Side-chain preferences of a nanobody against a Streptomyces monooxygenase

This site on an antibiotic biosynthesis monooxygenase from Streptomyces presents a helix and an adjoining loop where small nonpolar residues sit among glutamates. A binder has to cover the nonpolar surface while leaving those carboxylates access to water or a polar partner. The structures and binding effects described here were all computed rather than measured.

Target sequence: MPVVVATVRTKPGRREDVLAAFRRHTPAVHAEPGCLLYAVHSGEDRVTVIENWADQASLDAHSAGPALEAIGAEIAEALAAPVDVAVLQPVPAGEPGKDRLPQT

Starting nanobody (VHH): EVQLVESGGGLVQPGGSLTLSCAASGFTIRPYGMAWYRQAPGKKRELVAYISIRGVTLYMKSVKGRFTISRDNAKNSVYLQMNSLRAEDTAVYYCAAINIYTFQAYWGQGTLVTVSS

In silico complex, binder last:
């Protein structure tokens, strides 16, 4: 169950435009097969998405999917840097239920 | 030297048509998503139309049905057919080649479209 952390660095004054693009398309991402989590977060001069996918095939379909393409096209001129994408694996440790992303 | 050069802008009456062209040099457009953006005076640059590497299209709501984006990878070019033009379509139009993994773009210099009676 791959975990993804994607960070979008935004140009000055453009963070809200980037958040708006994610708001428009996040419902479509949530409807994609195998989307367990797609959670958009804002920080200073950045927007970070924390994601969890059922398997690599679901993540690959998302990466080539129409919702992500739309987001990319809508935010391209507001980026301060290339989008930074980390594909991660959970490292089980300690108390069960506190060492993993929430599931429903 | 990487370049995108737009052409075909000009003055046109409301209800008229224009075809914008964008020619790429110094790189091939094949692996890029291609897009047209526009910027009216005092406004932010906005996405008008996008065409994926596989030819799937996306349009802003106000131009859907009136504008058509196309790409010709063999000619290393992308086009925007603009029909039923309105005063609110007046802007500088920019061509962009977008990296589909990082969303960084090469940008053209822009071509002015003026819709006025």
């Amino acid at each position: 169950m791959p975990v993804v952390v994607a960070t979008v660095r935004t140009k000055p004054g453009r963070r809200e435009d980037v958040l708006a693009a994610f708001r428009r398309h996040t419902p479509a991402v949530h409807a994609e097969p195998g989307c367990l989590l797609y959670a958009v977060h804002s920080g200073e001069d950045r927007v970070t998405v924390i994601e969890n996918w059922a398997d690599q095939a679901s993540l690959d379909a998302h990466s080539a999917g129409p919702a992500l393409e739309a987001i990319g096209a809508e935010i391209a001129e507001a980026l301060a840097a290339p989008v930074d994408v980390a594909v991660l694996q959970p490292v089980p440790a300690g108390e069960p239920g506190k060492d993993r992303l929430p599931q429903t | 030297e990487v370049q995108l050069v737009e052409s075909g802008g000009g003055l046109v009456q409301p209800g008229g048509s224009l075809t914008l062209s964008c020619a790429a040099s110094g790189f091939t457009i094949r692996p890029y998503g291609m897009a047209w953006y526009r910027q009216a005076p005092g406004k932010k640059r906005e996405l008008v139309a996008y065409i994926s590497i596989r030819g799937v299209t996306l349009y802003m709501k106000s131009v859907k049905g009136r504008f058509t984006i196309s790409r010709d990878n063999a000619k290393n070019s992308v086009y925007l057919q603009m029909n039923s033009l309105r005063a609110e379509d007046t802007a500088v139009y920019y061509c962009a080649a977008i990296n589909i993994y990082t969303f960084q773009a090469y940008w053209g210099q822009g071509t002015l479209v003026t819709v006025s009676s």

Numbering is sequential along each chain and follows no antibody scheme. Every substitution was in the nanobody, and each variant was compared with the reference, meaning the best design up to that point.

F103V, in CDR3, was predicted to weaken binding. The phenylalanine had rested against target residues L68, G72, I75 and V83, bridging helix and loop, whereas the valine variant could not be placed reliably. A short, branched side chain probably could not span that patch.

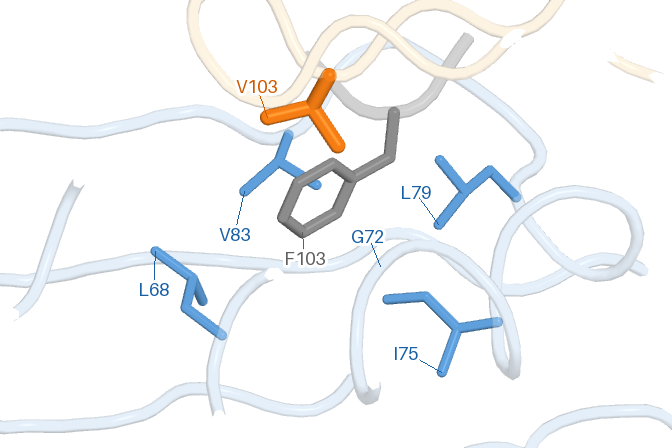
F103V near target L68, G72, I75 and V83, with the old side chain gray, the new one orange and target residues blue. Here and below, any dashes link polar atoms that lie close in one sampled model; only those that persist from model to model count as bonds in the text.

T102W, one position earlier, was computed to be unfavorable. Threonine had touched target P82 and formed a backbone-to-backbone hydrogen bond with target V83. No dependable pose emerged with tryptophan, whose bulk may have hindered the close approach of the two main chains.

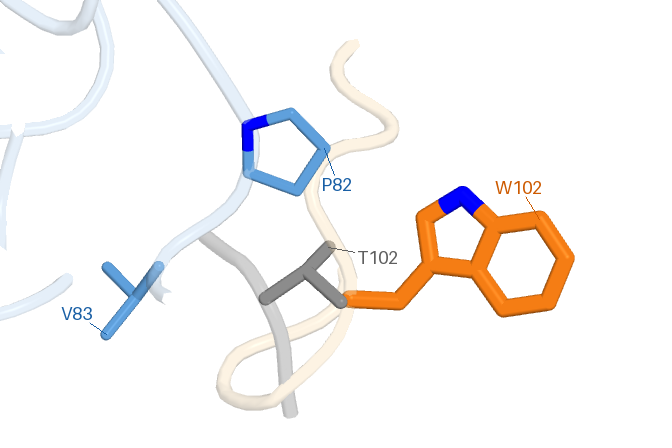
T102W laid onto the reference pose, beside target P82 and V83.

The predicted effect of T102F was also negative. Threonine's contacts with target P82 and V83 again gave way to an uncertain placement. Both aromatic residues retain the backbone atoms for the hydrogen bond, so the likelier difficulty was their size or the loss of threonine's preference for an extended backbone.

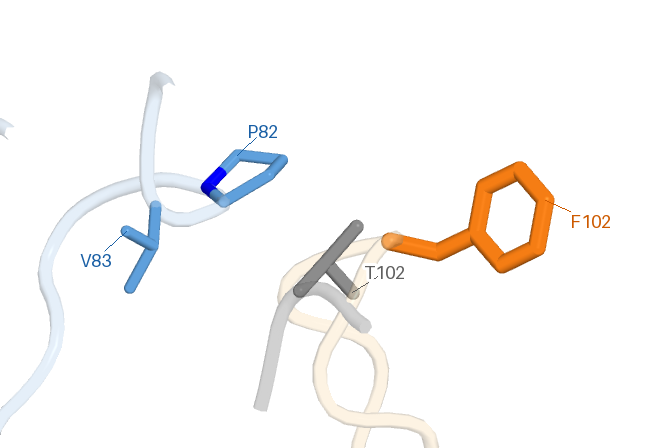
T102F laid onto the reference pose, beside target P82 and V83.

F103R was predicted to be damaging. The ring had covered target L68, G72, I75 and V83, and with arginine the complex was poorly defined. Arginine has ample length, but its charged tip would presumably be costly to bury on this nonpolar surface.

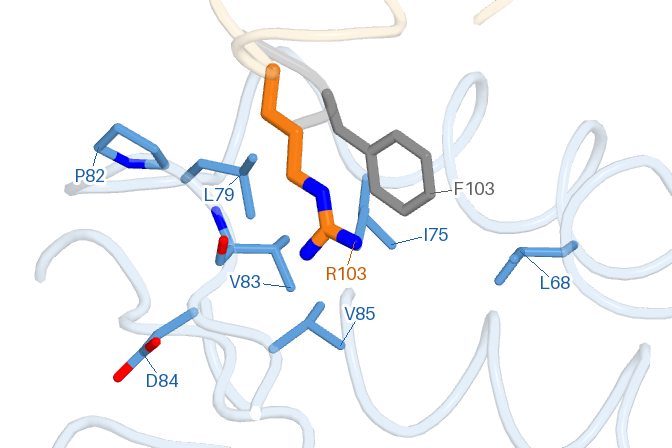
F103R with target residues including L68, I75, V83 and D84.

Y101R, in CDR3, was predicted to strengthen binding greatly, and the variant became the reference. Neither tyrosine nor arginine held a steady contact with the target, so the contacts did not explain the gain. Longer-range attraction to the acidic surface was one possibility.

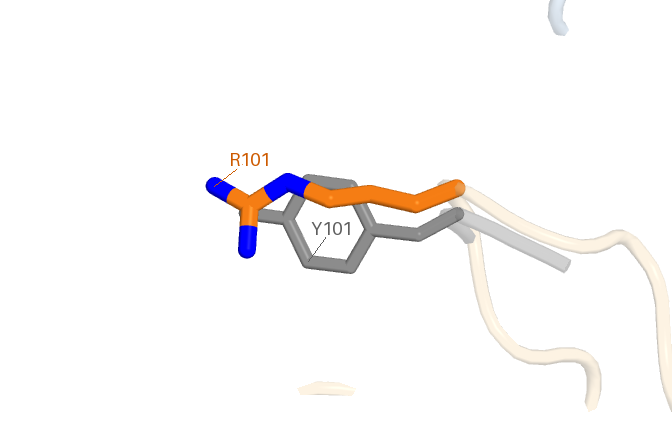
Y101R, with no target residue close enough to be drawn.

Q104Y, also in CDR3, was computed to be favorable and was carried forward alongside R101. Glutamine had met only P82 of the target, while tyrosine lay against L79, A81 and P82. The broad ring probably helped by covering more of the loop's nonpolar surface.

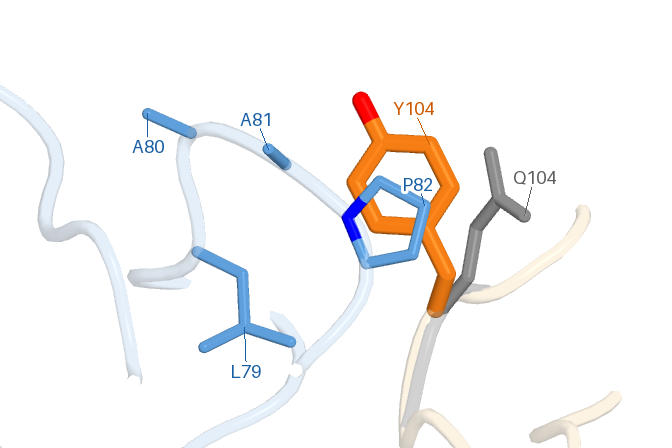
Q104Y beside target L79, A80, A81 and P82.

F103N was predicted to weaken binding sharply. In this reference the phenylalanine contacted target L68, G72 and V83, and asparagine left no trustworthy pose. A small amide that needs hydrogen-bond partners seemed a poor substitute for a hydrophobic ring.

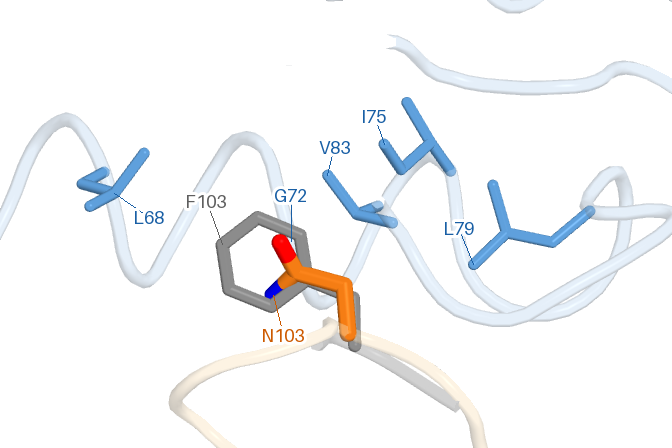
F103N near target L68, G72, I75, L79 and V83.

Y104L had a strongly negative predicted effect. Leucine kept target P82 but gave up L79 and A81, and the nanobody's framework residue Y37 lost its contact with target E77. Hydrophobicity alone apparently could not replace the reach and flat face of tyrosine.

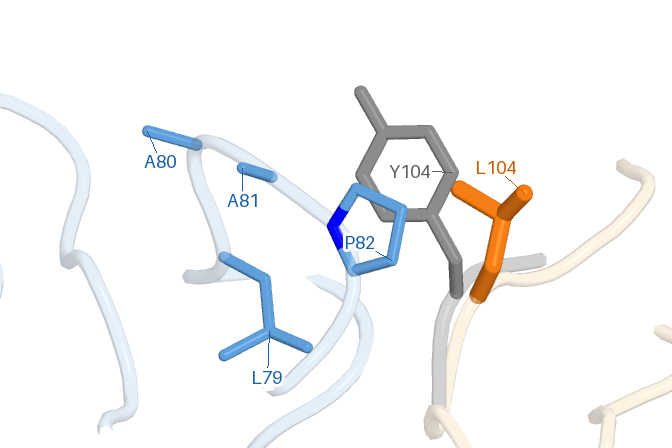
Y104L beside target L79, A80, A81 and P82.

F103Q was computed to be highly unfavorable. Glutamine still lay against target G72 and V83 but no longer met L68. Together with the valine, arginine and asparagine results, this suggested that the position needed both size and nonpolar character.

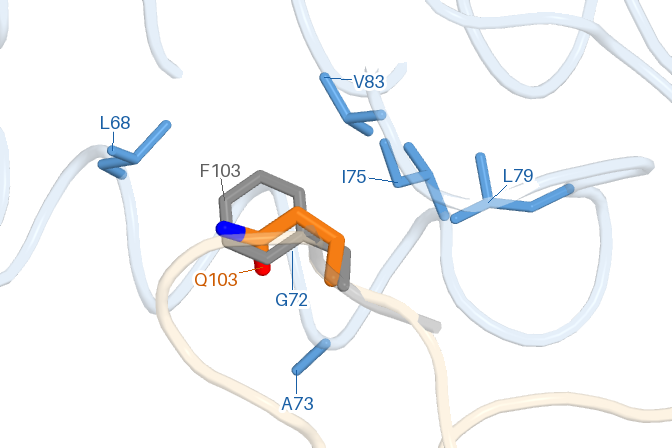
F103Q with target residues including L68, G72 and V83.

I98E, in CDR3, was predicted to be very damaging. Isoleucine had sat against A76 on the target helix, and the glutamate variant had no reliable placement. An alanine methyl group offers a carboxylate no partner, and nearby target glutamates may have added repulsion.

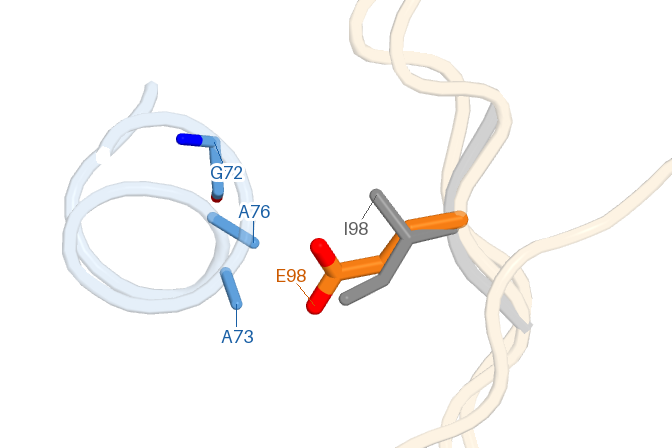
I98E laid onto the reference pose, near target G72, A73 and A76.

I98T was likewise predicted to weaken binding greatly. The pose again became uncertain once isoleucine's contact with target A76 was disturbed. Threonine is uncharged and keeps the beta branch, so lost hydrophobic bulk was the simplest explanation covering both substitutions.

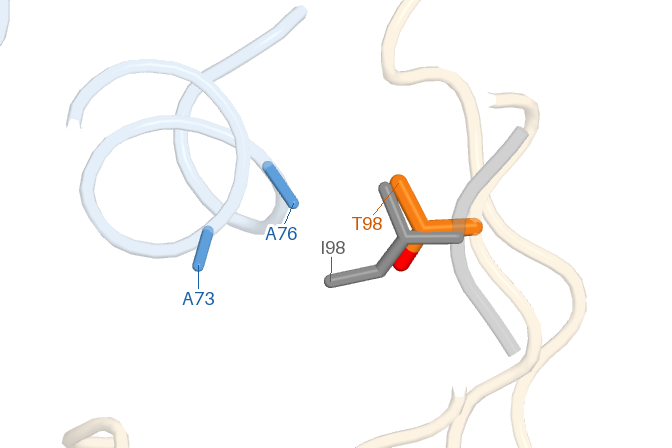
I98T near target A73 and A76.

For L58W, in CDR2, the predicted effect was strongly negative. Leucine had leaned on target A70, whereas tryptophan made no lasting contact with the target. The rigid indole may have been unable to fit where leucine had, so the larger side chain covered less.

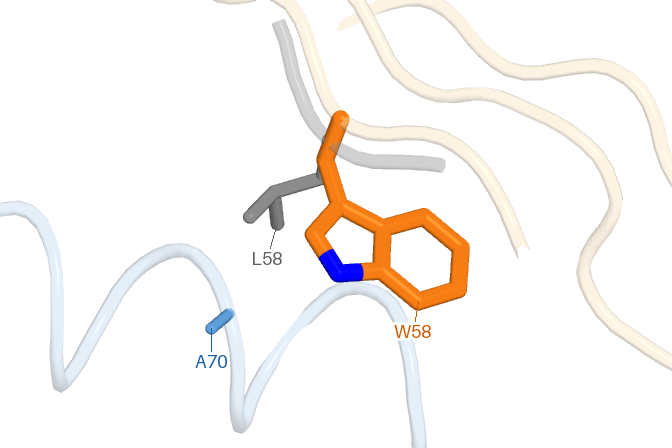
L58W beside target A70.

R101G was computed to be unfavorable. Arginine had only grazed target V85 in the reference, and glycine made no consistent contact, which explained little. Removing the positive charge or making CDR3 more flexible could each have contributed.

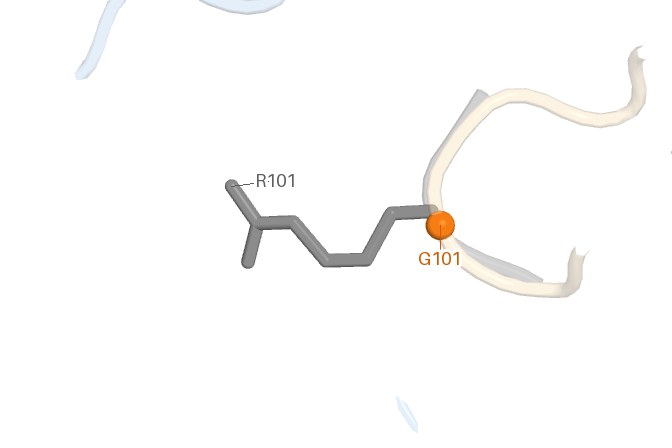
R101G, with no target residue near enough to be shown.

S52N, in CDR2, was predicted to be advantageous and joined R101 and Y104 in the reference. Serine had scarcely reached target E69, while asparagine lay against it and formed a hydrogen bond, although nanobody Y50 lost its own hydrogen bond to E69. The slightly longer side chain apparently placed a donor well enough to outweigh that loss.

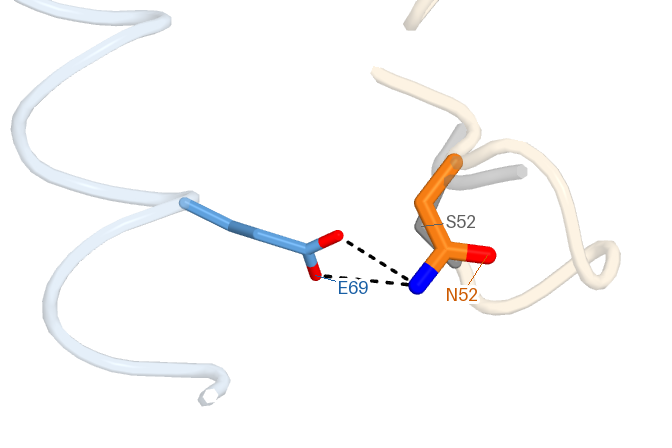
S52N beside target E69.

Y104E was predicted to weaken binding. Tyrosine by now covered target L79, A80, A81 and P82, whereas glutamate merely brushed L79 and P82. Nanobody Y37 and I98 also lost their respective contacts with target E77 and A76. A charged side chain probably suited this nonpolar loop poorly.

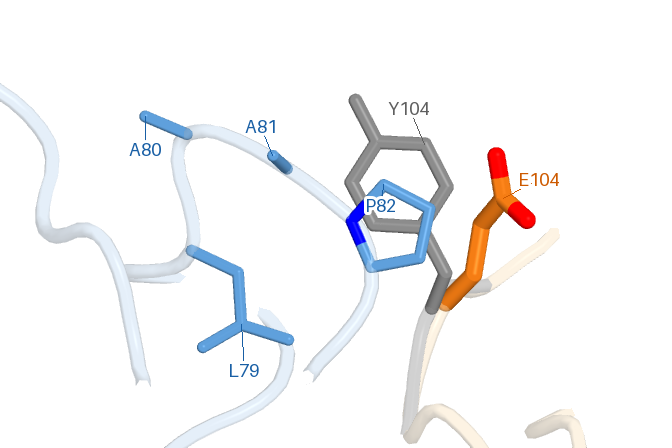
Y104E beside target L79, A80, A81 and P82.

Y104L, repeated with N52 present, was again computed to be highly unfavorable. Tyrosine's coverage of target L79 through P82 shrank to glancing contacts with L79 and P82. This supported a preference for a broad ring, though the contacts did not show why leucine fared worse than glutamate.

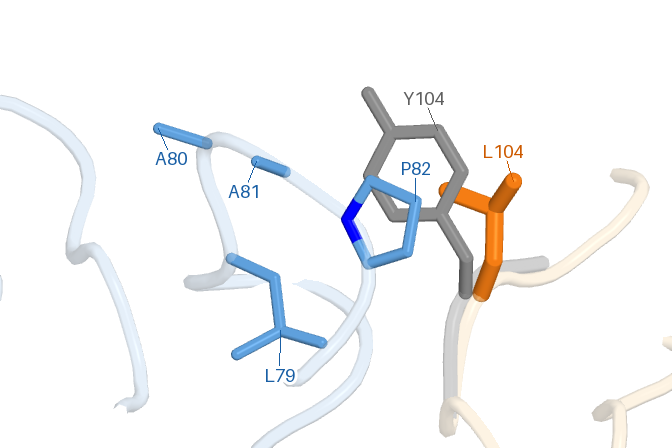
Y104L in the N52 background, beside target L79, A80, A81 and P82.

N52H was predicted to be very damaging. Like asparagine, histidine rested against target E69 and hydrogen bonded to it, so the contacts did not account for the loss. The larger ring may have made that bond with less suitable geometry.

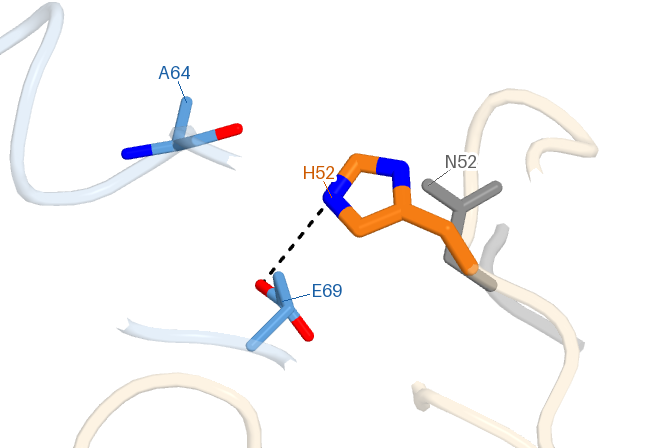
N52H near target A64 and E69.

N52Y had a strongly negative predicted effect. Tyrosine touched target P66 and E69, but its hydrogen bond went to the backbone of P66 instead of to E69. Elsewhere, nanobody Y50 regained its bond to target E69 and F103 picked up target I75, without rescuing the variant. As with histidine, a ring may have been too bulky here.

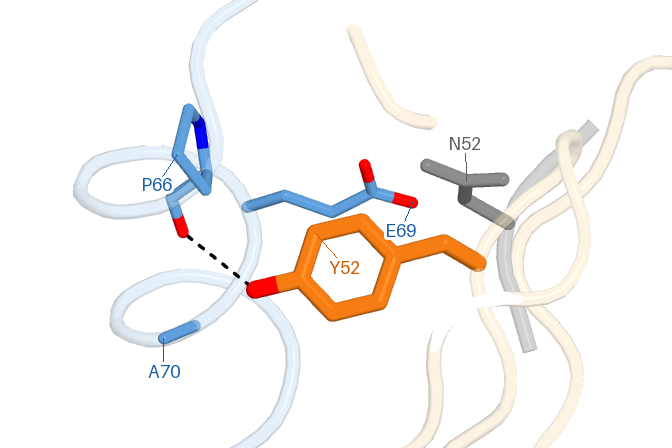
N52Y near target P66, E69 and A70.

The best design overall combined S52N, Y101R and Q104Y. It was predicted to bind far better than the start, and its interface was modelled with confidence.

Final sequence: EVQLVESGGGLVQPGGSLTLSCAASGFTIRPYGMAWYRQAPGKKRELVAYINIRGVTLYMKSVKGRFTISRDNAKNSVYLQMNSLRAEDTAVYYCAAINIRTFYAYWGQGTLVTVSS

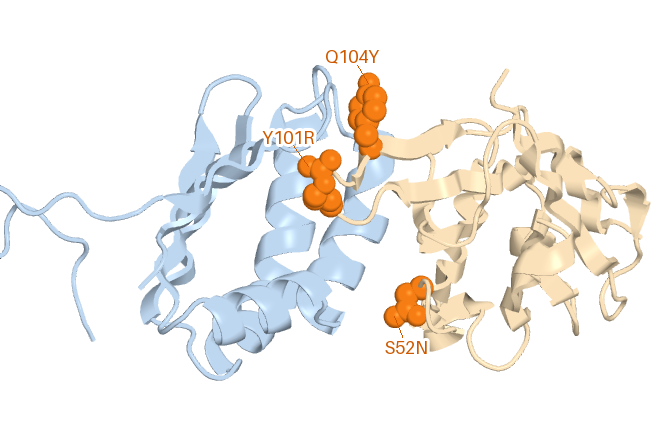
The final complex, with the target pale blue, the nanobody pale orange and the side chains changed by S52N, Y101R and Q104Y as orange spheres.

The predictions favored a binder whose CDR3 covered the target's nonpolar surface, with isoleucine at 98 against target A73 and A76, phenylalanine at 103 across L68, G72 and V83, and tyrosine at 104 along L79 to P82. They preferred compact threonine at 102, where the backbone paired with target V83, and arginine at 101, for reasons the contacts left open. In CDR2 they favored a small amide at 52 for target E69 and leucine at 58 for target A70.

Other nanobody residues contributed contacts but were never varied. Y37, R45, L47, Y50 and W107 lined the target helix, and K44 formed a salt bridge with target D17 while sitting near the like charge of target R14.

The changes to avoid, according to the predictions, were smaller or polar side chains at binder positions 98 and 103, loss of the ring at 104, and aromatic bulk at 52, 58 or 102.